# Reading a nanobody interface on TonB

The nanobody studied here covers a surface of TonB where a helix lies beside short strands and loops, mixing hydrophobic and charged side chains. This TonB, an energy transducer from an unclassified Rhodoferax, may be represented here by just one domain.

Target sequence: MSAKGTTLPSSQADYLSNPPPPYPPLSLRLNEQGKVVVRVLIGKDGLALDGNIAQSSGFDRLDRAALKAVMAWRYVPGTVDGQARDMWFDVPVHFKPPR

Starting nanobody: EVQLQASGGGFVQPGGSLRLSCAASGATSNVFLVGWFRQAPGKEREFVSAIRWDRETTHYYADSVKGRFTISRDNSKNTVYLQMNSLRAEDTATYYCAWGLDSDSLSFYRYWGQGTQVTVSS

This is the structural model for those sequences.
């Protein structure tokens, strides 16, 4: 079956079972929160091969927690014309304290 | 800390073979990912190969080297190897190994070795 050009990777499929990063305890006490964007090279088999912080939360502790989680996650790989390819993808991670 | 030593580069004719080694010293108990990268003059660093073992051991290769290069690990010596066969002129570059740890970091690969030069020329 012919592909629809390029499809992006995904971390969101339910079968992947990607746990969110644990909220660092010191960050909770200090009310540190925000969004981290990790730019990740997703391999053809759905594992992370490289990455960097593309957008910092403003807090190194949150950024480190996000990167560690993203490195361990499983992904649906991206495709070009129906063929899995190594592909860079931006992964957002949100730290919002519980109420 | 971890210190990395990459070695095994050299001059070889097209079609030849080289074996690169990346040896680590220091505390390596939480390492789960080693990558090989290369950089030719005037070009960006590119991914070559990786081995990852935080679950099942999995081997990765860039399309340009698949079938010619083999990555392997000797856990007893904290050493990762890259066997490079059927070398081509386009493989000429400085090769770097890098190690990723299961620890908090701002870097995917926290430790980087010194480069080793591979030159493929007739």
């Amino acid at each position: 079956m012919s592909a629809k050009g390029t499809t992006l990777p995904s971390s969101q499929a339910d079968y992947l079972s990607n746990p969110p990063p644990p909220y660092p305890p010191l960050s909770l006490r200090l009310n540190e929160q925000g969004k981290v964007v990790v730019r990740v090279l997703i391999g053809k088999d759905g594992l992370a091969l490289d990455g960097n912080i593309a957008q910092s939360s403003g807090f190194d502790r949150l950024d480190r927690a996000a990167l560690k989680a993203v490195m361990a996650w499983r992904y649906v790989p991206g495709t070009v014309d129906g063929q899995a390819r190594d592909m860079w993808f931006d992964v957002p991670v949100h730290f919002k304290p519980p109420r | 800390e971890v210190q990395l030593q990459a070695s095994g580069g050299g001059f070889v004719q097209p079609g030849g073979s080289l074996r690169l080694s990346c040896a680590a010293s220091g505390a390596t108990s939480n390492v789960f990912l080693v990558g090989w990268f290369r950089q030719a003059p005037g070009k960006e660093r590119e991914f070559v190969s990786a081995i990852r073992w935080d679950r099942e051991t999995t081997h990765y290769y860039a399309d340009s080297v698949k079938g010619r290069f083999t990555i392997s690990r000797d856990n007893s010596k904290n050493t990762v190897y890259l066997q490079m066969n059927s070398l081509r002129a386009e493989d000429t570059a400085t090769y770097y190994c890098a190690w990723g740890l299961d620890s908090d970091s701002l870097s995917f690969y926290r430790y980087w070795g010194q480069g080793t030069q591979v030159t493929v020329s007739s």

All structures and binding outcomes below are computed, and none is measured. Residues are numbered sequentially along each chain, not by an antibody scheme. Substitutions are always in the binder, and each round is compared with the baseline, the best design so far.

## Round 1: S105→E

What does adding an acid to CDR3 do?

Result: It is expected to reduce affinity sharply. S105 only grazes target R64 and L67, and the variant has no reliable docked model. So light a contact does not explain the loss.

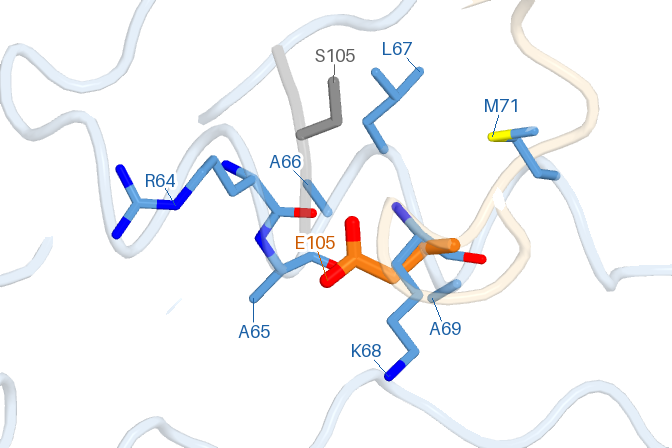
S105→E near target R64, L67 and K68, with the old side chain gray, the new one orange and target residues blue. Each close-up shows one of several predicted models, with close polar atoms joined by dashes; the discussion ignores those that don't recur across predictions.

## Round 2: D102→N/S103→T/F108→G/Y109→S

How does CDR3 respond to losing a charge and two rings?

Result: The set is predicted to be highly damaging. In the baseline, D102 pairs with target K68, F108 lies against target A48 through G51, L67 and M71, and Y109 hydrogen-bonds to the target L49 backbone. S103 hardly contributes. The variant finds no dependable placement, plausibly because several anchors go at once.

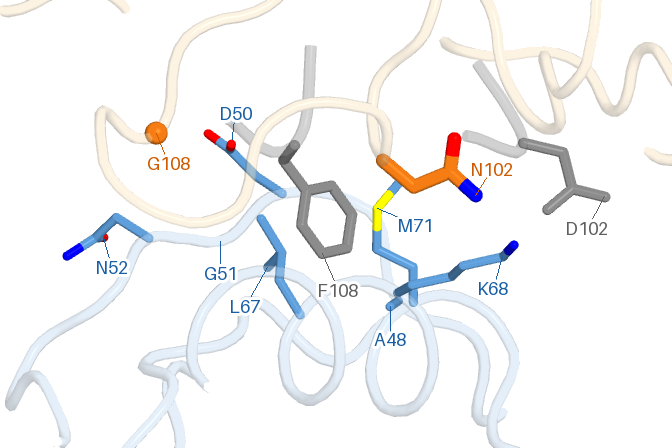
F108→G and D102→N with target D50, L67, K68 and M71.

## Round 3: L106→F

What if this CDR3 leucine becomes aromatic?

Result: The substitution is expected to reduce affinity. L106 rests on target D63 and R64, whereas the variant cannot be placed with confidence. The ring may fit poorly in this binding arrangement.

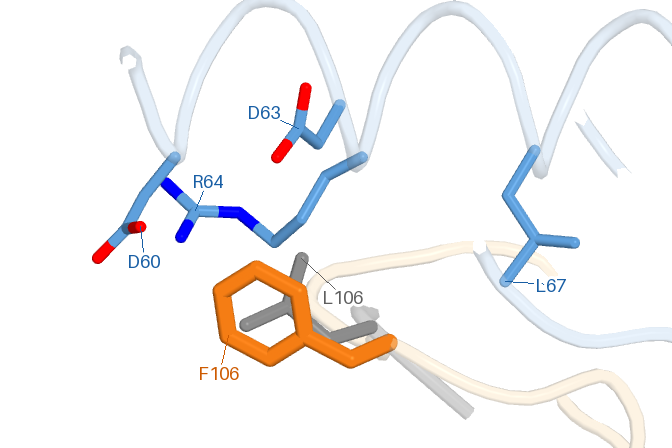
L106→F beside target D63, R64 and L67.

## Round 4: L106→P/Y109→E

How do a proline and an acid fare in CDR3?

Result: Together they are predicted to be severely damaging, and the docking becomes uncertain. Proline may constrain the loop where L106 meets target R64. Glutamate replaces a ring lying on target L49 and D50, and could repel that aspartate.

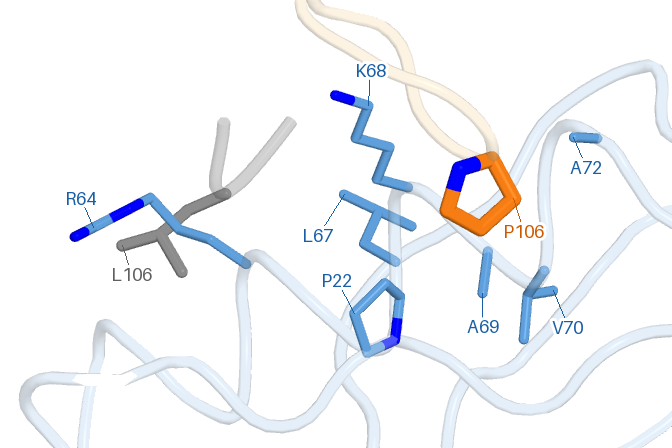
L106→P near target R64, L67 and K68.

## Round 5: S103→D/S105→D/F108→T/Y109→R

What follows from making CDR3 much more polar?

Result: These substitutions are expected to reduce affinity greatly, with no convincing complex emerging. The serines make only glancing contacts, but F108 and Y109 both cover target L49 and D50. Losing that packing is a likely cause, though neither ring is tested alone.

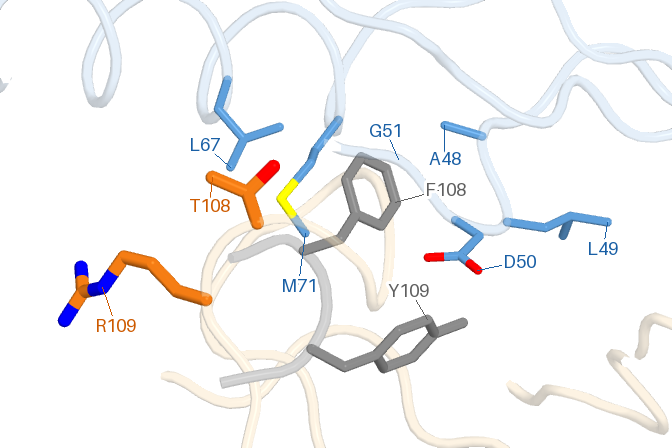
F108→T and Y109→R with target L49, D50 and M71.

## Round 6: F32→V/F108→L

What happens when phenylalanines in CDR1 and CDR3 turn aliphatic?

Result: The pair is predicted to be very damaging. Both rings touch target M71 in the baseline, and the variant has no trustworthy binding position. Hydrophobicity alone may not replace their size and shape.

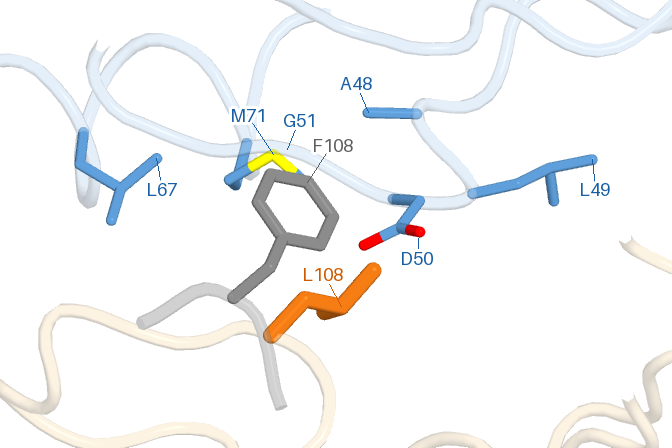
F108→L with target L49, L67 and M71.

## Round 7: R55→G/Y109→K

What comes of removing a CDR2 charge and adding one to CDR3?

Result: This is expected to reduce affinity steeply, and no clear binding mode remains. R55 packs against target R74 despite their like charges, while Y109 holds target L49 and D50. Either loss could matter.

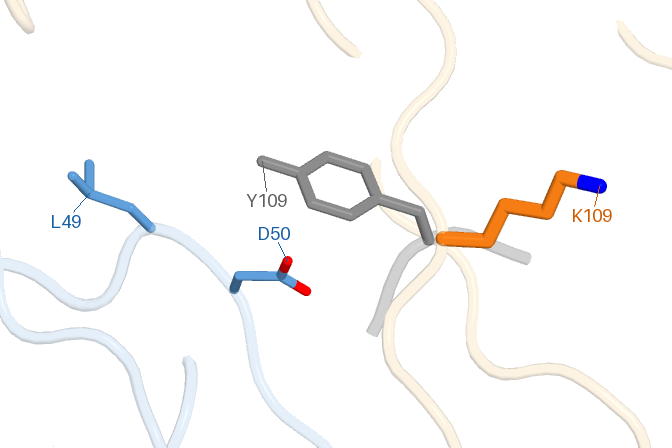
Y109→K beside target L49 and D50.

## Round 8: T58→R

How does a long cation fare at this CDR2 position?

Result: It is predicted to be tolerated, with little change in affinity. Position 58 trades packing on target L47 for a salt bridge to target D45, and R55 gains a hydrogen bond to the target A72 backbone. Gains and losses may cancel. The starting design remains the baseline.

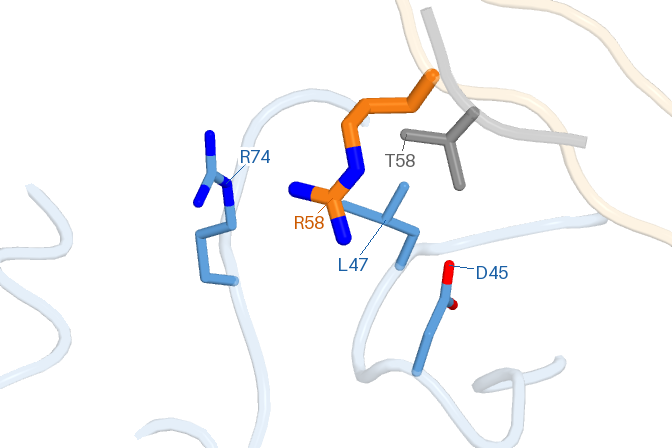
T58→R with target D45, L47 and R74.

## Round 9: T58→R/G100→Y/S105→E/L106→F

What do three familiar substitutions do alongside a new CDR3 tyrosine?

Result: The combination is expected to enhance affinity, and all four enter the baseline. The binder shifts on the target. Y100, replacing a glycine with no stable contact, hydrogen-bonds to target D50 and packs on D50 and M71. Position 106 leaves target D63 and R64 for target P22, P24 and P25, whose proline rings suit an aromatic partner. R58 reaches both target D45 and L47, while E105 only brushes the surface.

Elsewhere, L33 gains target L49, F32 leaves target M71, and D104 swaps its salt bridge to target K68 for a backbone hydrogen bond. Since E105 and F106 are each unfavorable alone, Y100 may enable the new arrangement, but this round cannot assign credit.

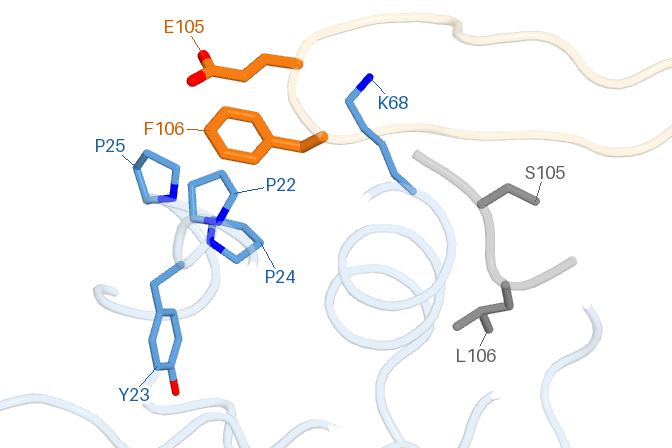
L106→F and S105→E with target P22, P24, P25 and K68.

## Round 10: Y100→E

What if an acid takes the tyrosine's place in CDR3?

Result: A large loss is expected, as the substitution is predicted to be damaging enough to leave the docking unresolved. Y100 bonds to target D50 and covers M71. Glutamate lacks the ring and would probably repel the aspartate.

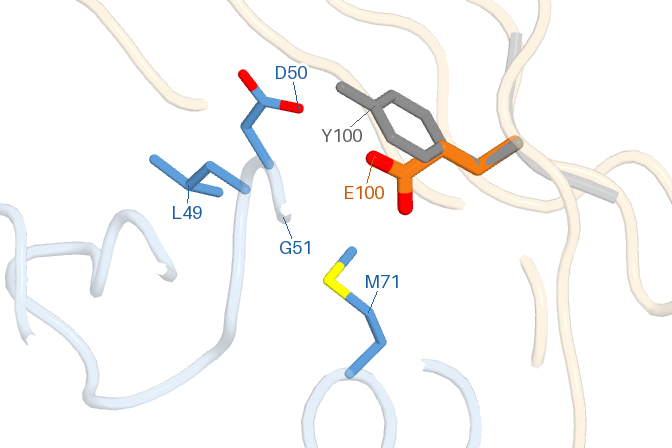
Y100→E near target D50 and M71.

## Round 11: Y100→R/F106→E

How do opposite charges fare in place of two CDR3 rings?

Result: They are expected to reduce affinity. R100 keeps target M71 but loses D50, despite their complementary charges. E106 leaves the target prolines for R64. The binder shifts, bringing F108 onto target A48, L49 and D50, which apparently does not compensate.

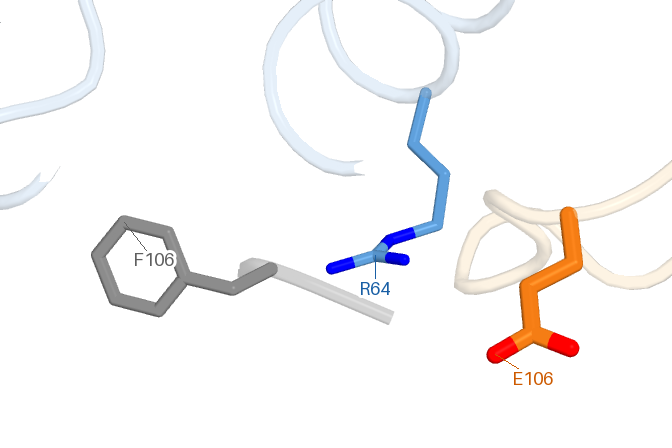
F106→E beside target R64.

## Round 12: R52→F/Y100→R/F106→E/S107→Q

What happens when that pair is joined by substitutions in CDR2 and CDR3?

Result: The four are predicted to be strongly damaging. The binder moves, and target D50 and the prolines again lose their partners at 100 and 106. F52 packs on target L47 but cannot make arginine's hydrogen bonds to the target A48 and M71 backbones. Q107 barely reaches target L67, and D102 loses its salt bridge to target K68. These extra polar losses may deepen the decline.

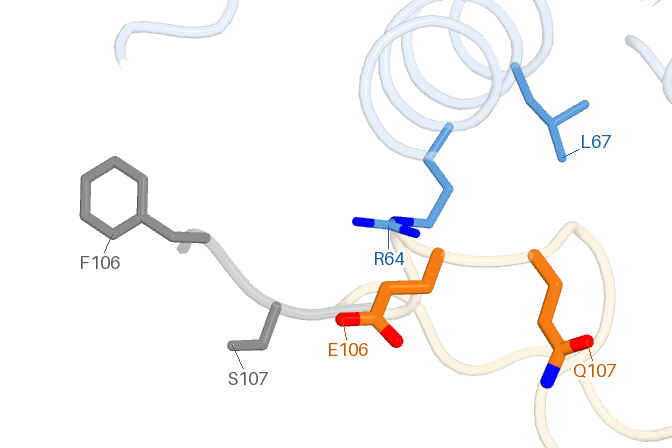
F106→E and S107→Q with target R64 and L67.

## Round 13: Y109→K

What does this CDR3 lysine do alone in the current baseline?

Result: It is predicted to be advantageous and is carried forward. Y109 now rests on target R64 rather than L49 and D50, and K109 makes no lasting contact, so the contacts do not explain the gain. Unlike in round 7, R55 is retained and the tyrosine's original job is already gone.

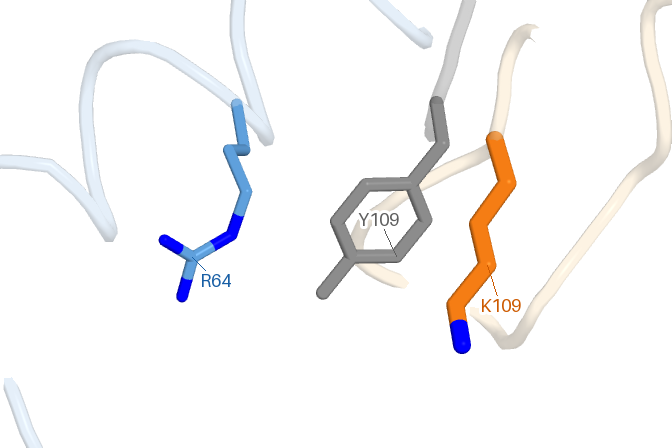
Y109→K near target R64.

## Round 14: D54→G/S103→T

How do small changes in CDR2 and CDR3 play out?

Result: The pair is expected to enhance affinity, and both join the baseline. Neither position touches the target steadily, before or after. R55 no longer sits near the like-charged target R74, although R52 and R55 lose hydrogen bonds to the target M71 and A72 backbones. Reduced repulsion or altered loop shape might account for the benefit.

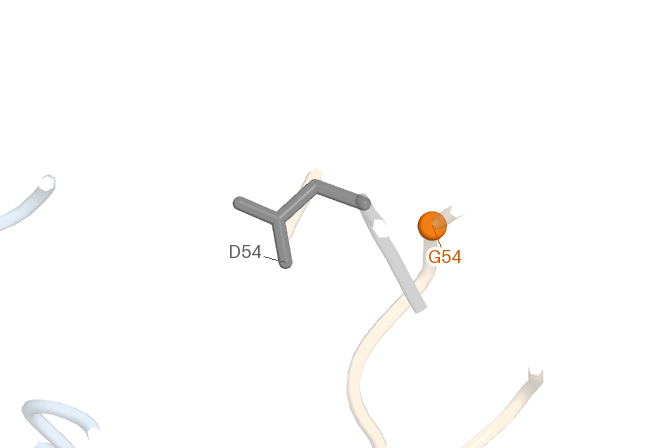
D54→G, with no target residue close enough to be drawn.

## Round 15: F32→L/F106→V

What if rings in CDR1 and CDR3 give way to smaller hydrophobes?

Result: This pair is predicted to be damaging. L32 packs on target M71, which F32 only skims. However, V106 loses the target prolines and a backbone hydrogen bond to target A65, while D104 and S107 lose their bonds to target K68. Valine may be too short to seat the loop.

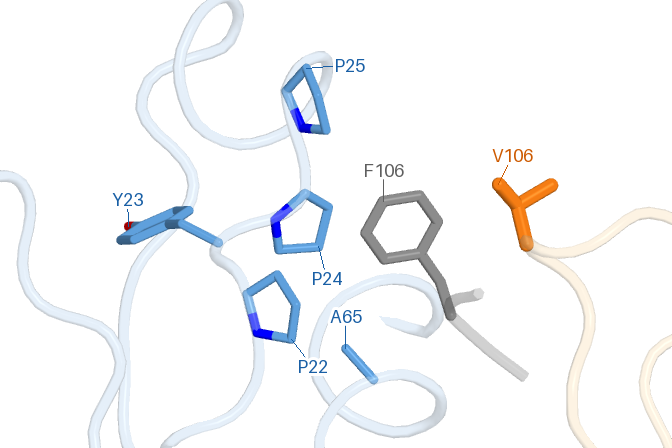
F106→V with target P22, P24, P25 and A65.

## Round 16: E105→Q

What does neutralizing this CDR3 acid do?

Result: The substitution is predicted to be tolerated, leaving affinity about level, and the baseline keeps E105. Both side chains merely skirt target P22 and K68, suggesting that the charge matters little. R52 regains its bond to the target M71 backbone without evident benefit.

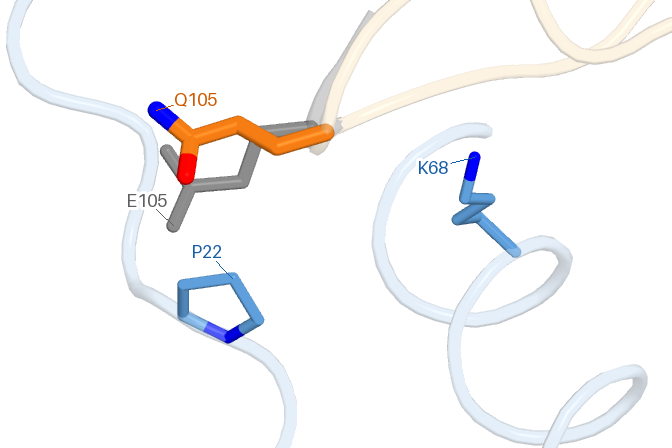
E105→Q near target P22 and K68.

## Round 17: S107→W

How does a large ring fare at this CDR3 serine?

Result: It is expected to reduce affinity. S107 packs on target R64 and hydrogen-bonds through its backbone to target K68. W107 touches target R61 and R64, but the K68 bond disappears, as does the F106 bond to target A65. Its bulk probably displaces the loop.

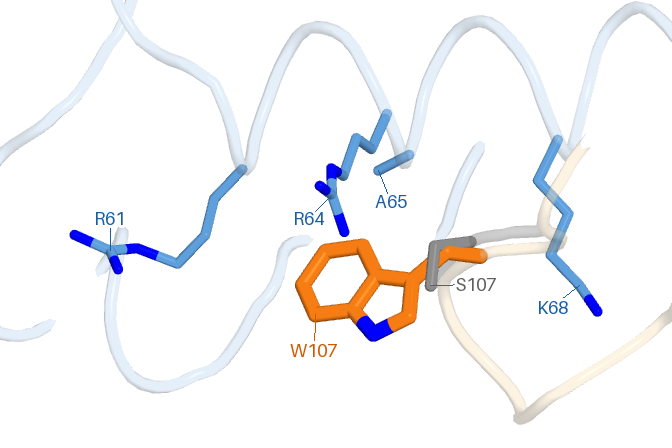
S107→W with target R61, R64, A65 and K68.

## Round 18: R52→Y/F106→I

What follows from a tyrosine in CDR2 and an isoleucine in CDR3?

Result: The two are predicted to be severely damaging, with no dependable complex. R52 packs on target L47 and bonds to the A48 backbone, while F106 covers the target prolines. Disturbing both sites may be too much.

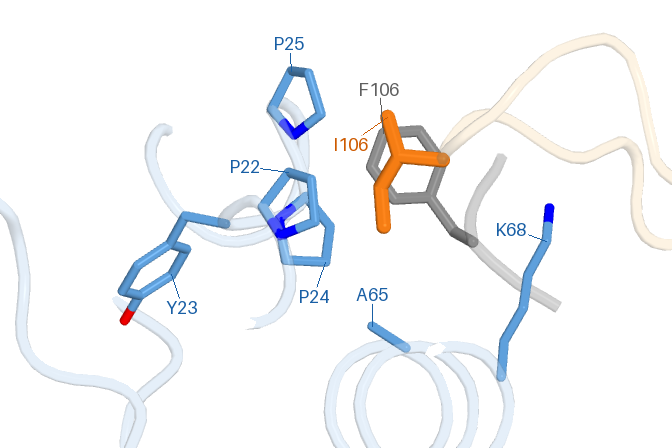
F106→I near target P22, P24, P25 and A65.

## Round 19: F106→Q

What does a polar amide do at this CDR3 position?

Result: It is expected to reduce affinity greatly. Q106 only grazes target P24, P25, A65 and K68, losing the proline packing and the A65 backbone bond. This lone substitution supports the inference that the ring anchors the current arrangement.

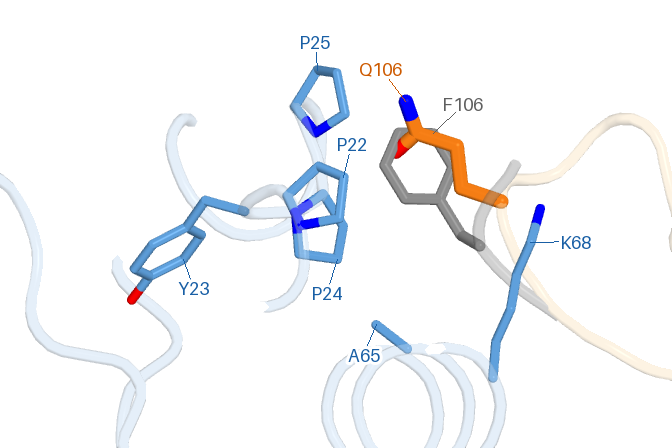
F106→Q with target P22, P24, P25, A65 and K68.

## The overall best design

The round 14 design carries D54→G/T58→R/G100→Y/S103→T/S105→E/L106→F/Y109→K. It has a confidently modelled interface and is predicted to bind far better than the start.

Final nanobody: EVQLQASGGGFVQPGGSLRLSCAASGATSNVFLVGWFRQAPGKEREFVSAIRWGRETRHYYADSVKGRFTISRDNSKNTVYLQMNSLRAEDTATYYCAWYLDTDEFSFKRYWGQGTQVTVSS

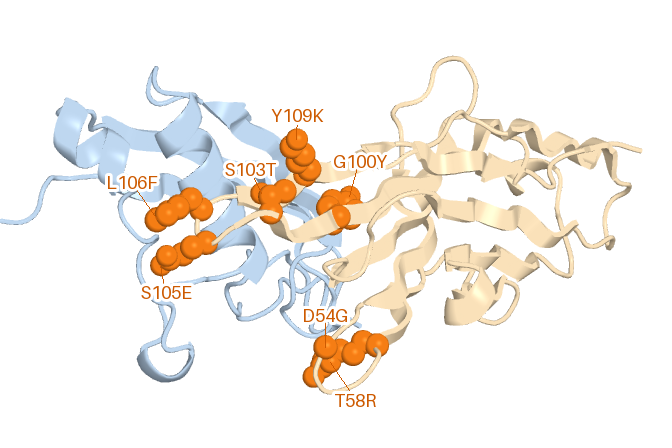
The final complex, with the target pale blue, the binder pale orange and side chains that differ from the start as orange spheres.

## What this target wants from a binder

The predictions favor three aromatic anchors in CDR3: Y100 on target D50 and M71, F106 on target P22, P24 and P25, and F108 on target L67, K68 and M71. Binder L33, F47 and Y60 cover target L49.

Complementary charges surround this packing. Binder R58 pairs with target D45, binder D63 with target K44 and R85, D102 with target K68, and R110 with target D50. Arginine at binder position 52 bonds to the target A48 backbone, and a small residue at 107 appears to preserve the loop's backbone bonds to the helix.

The predictions disfavor an acid at 100, polar or smaller residues at 106, and bulk at 107. Replacing R52 or F108 also fares poorly, though only combinations test this. These preferences depend on how the binder sits, since F106 is favored only in the shifted arrangement.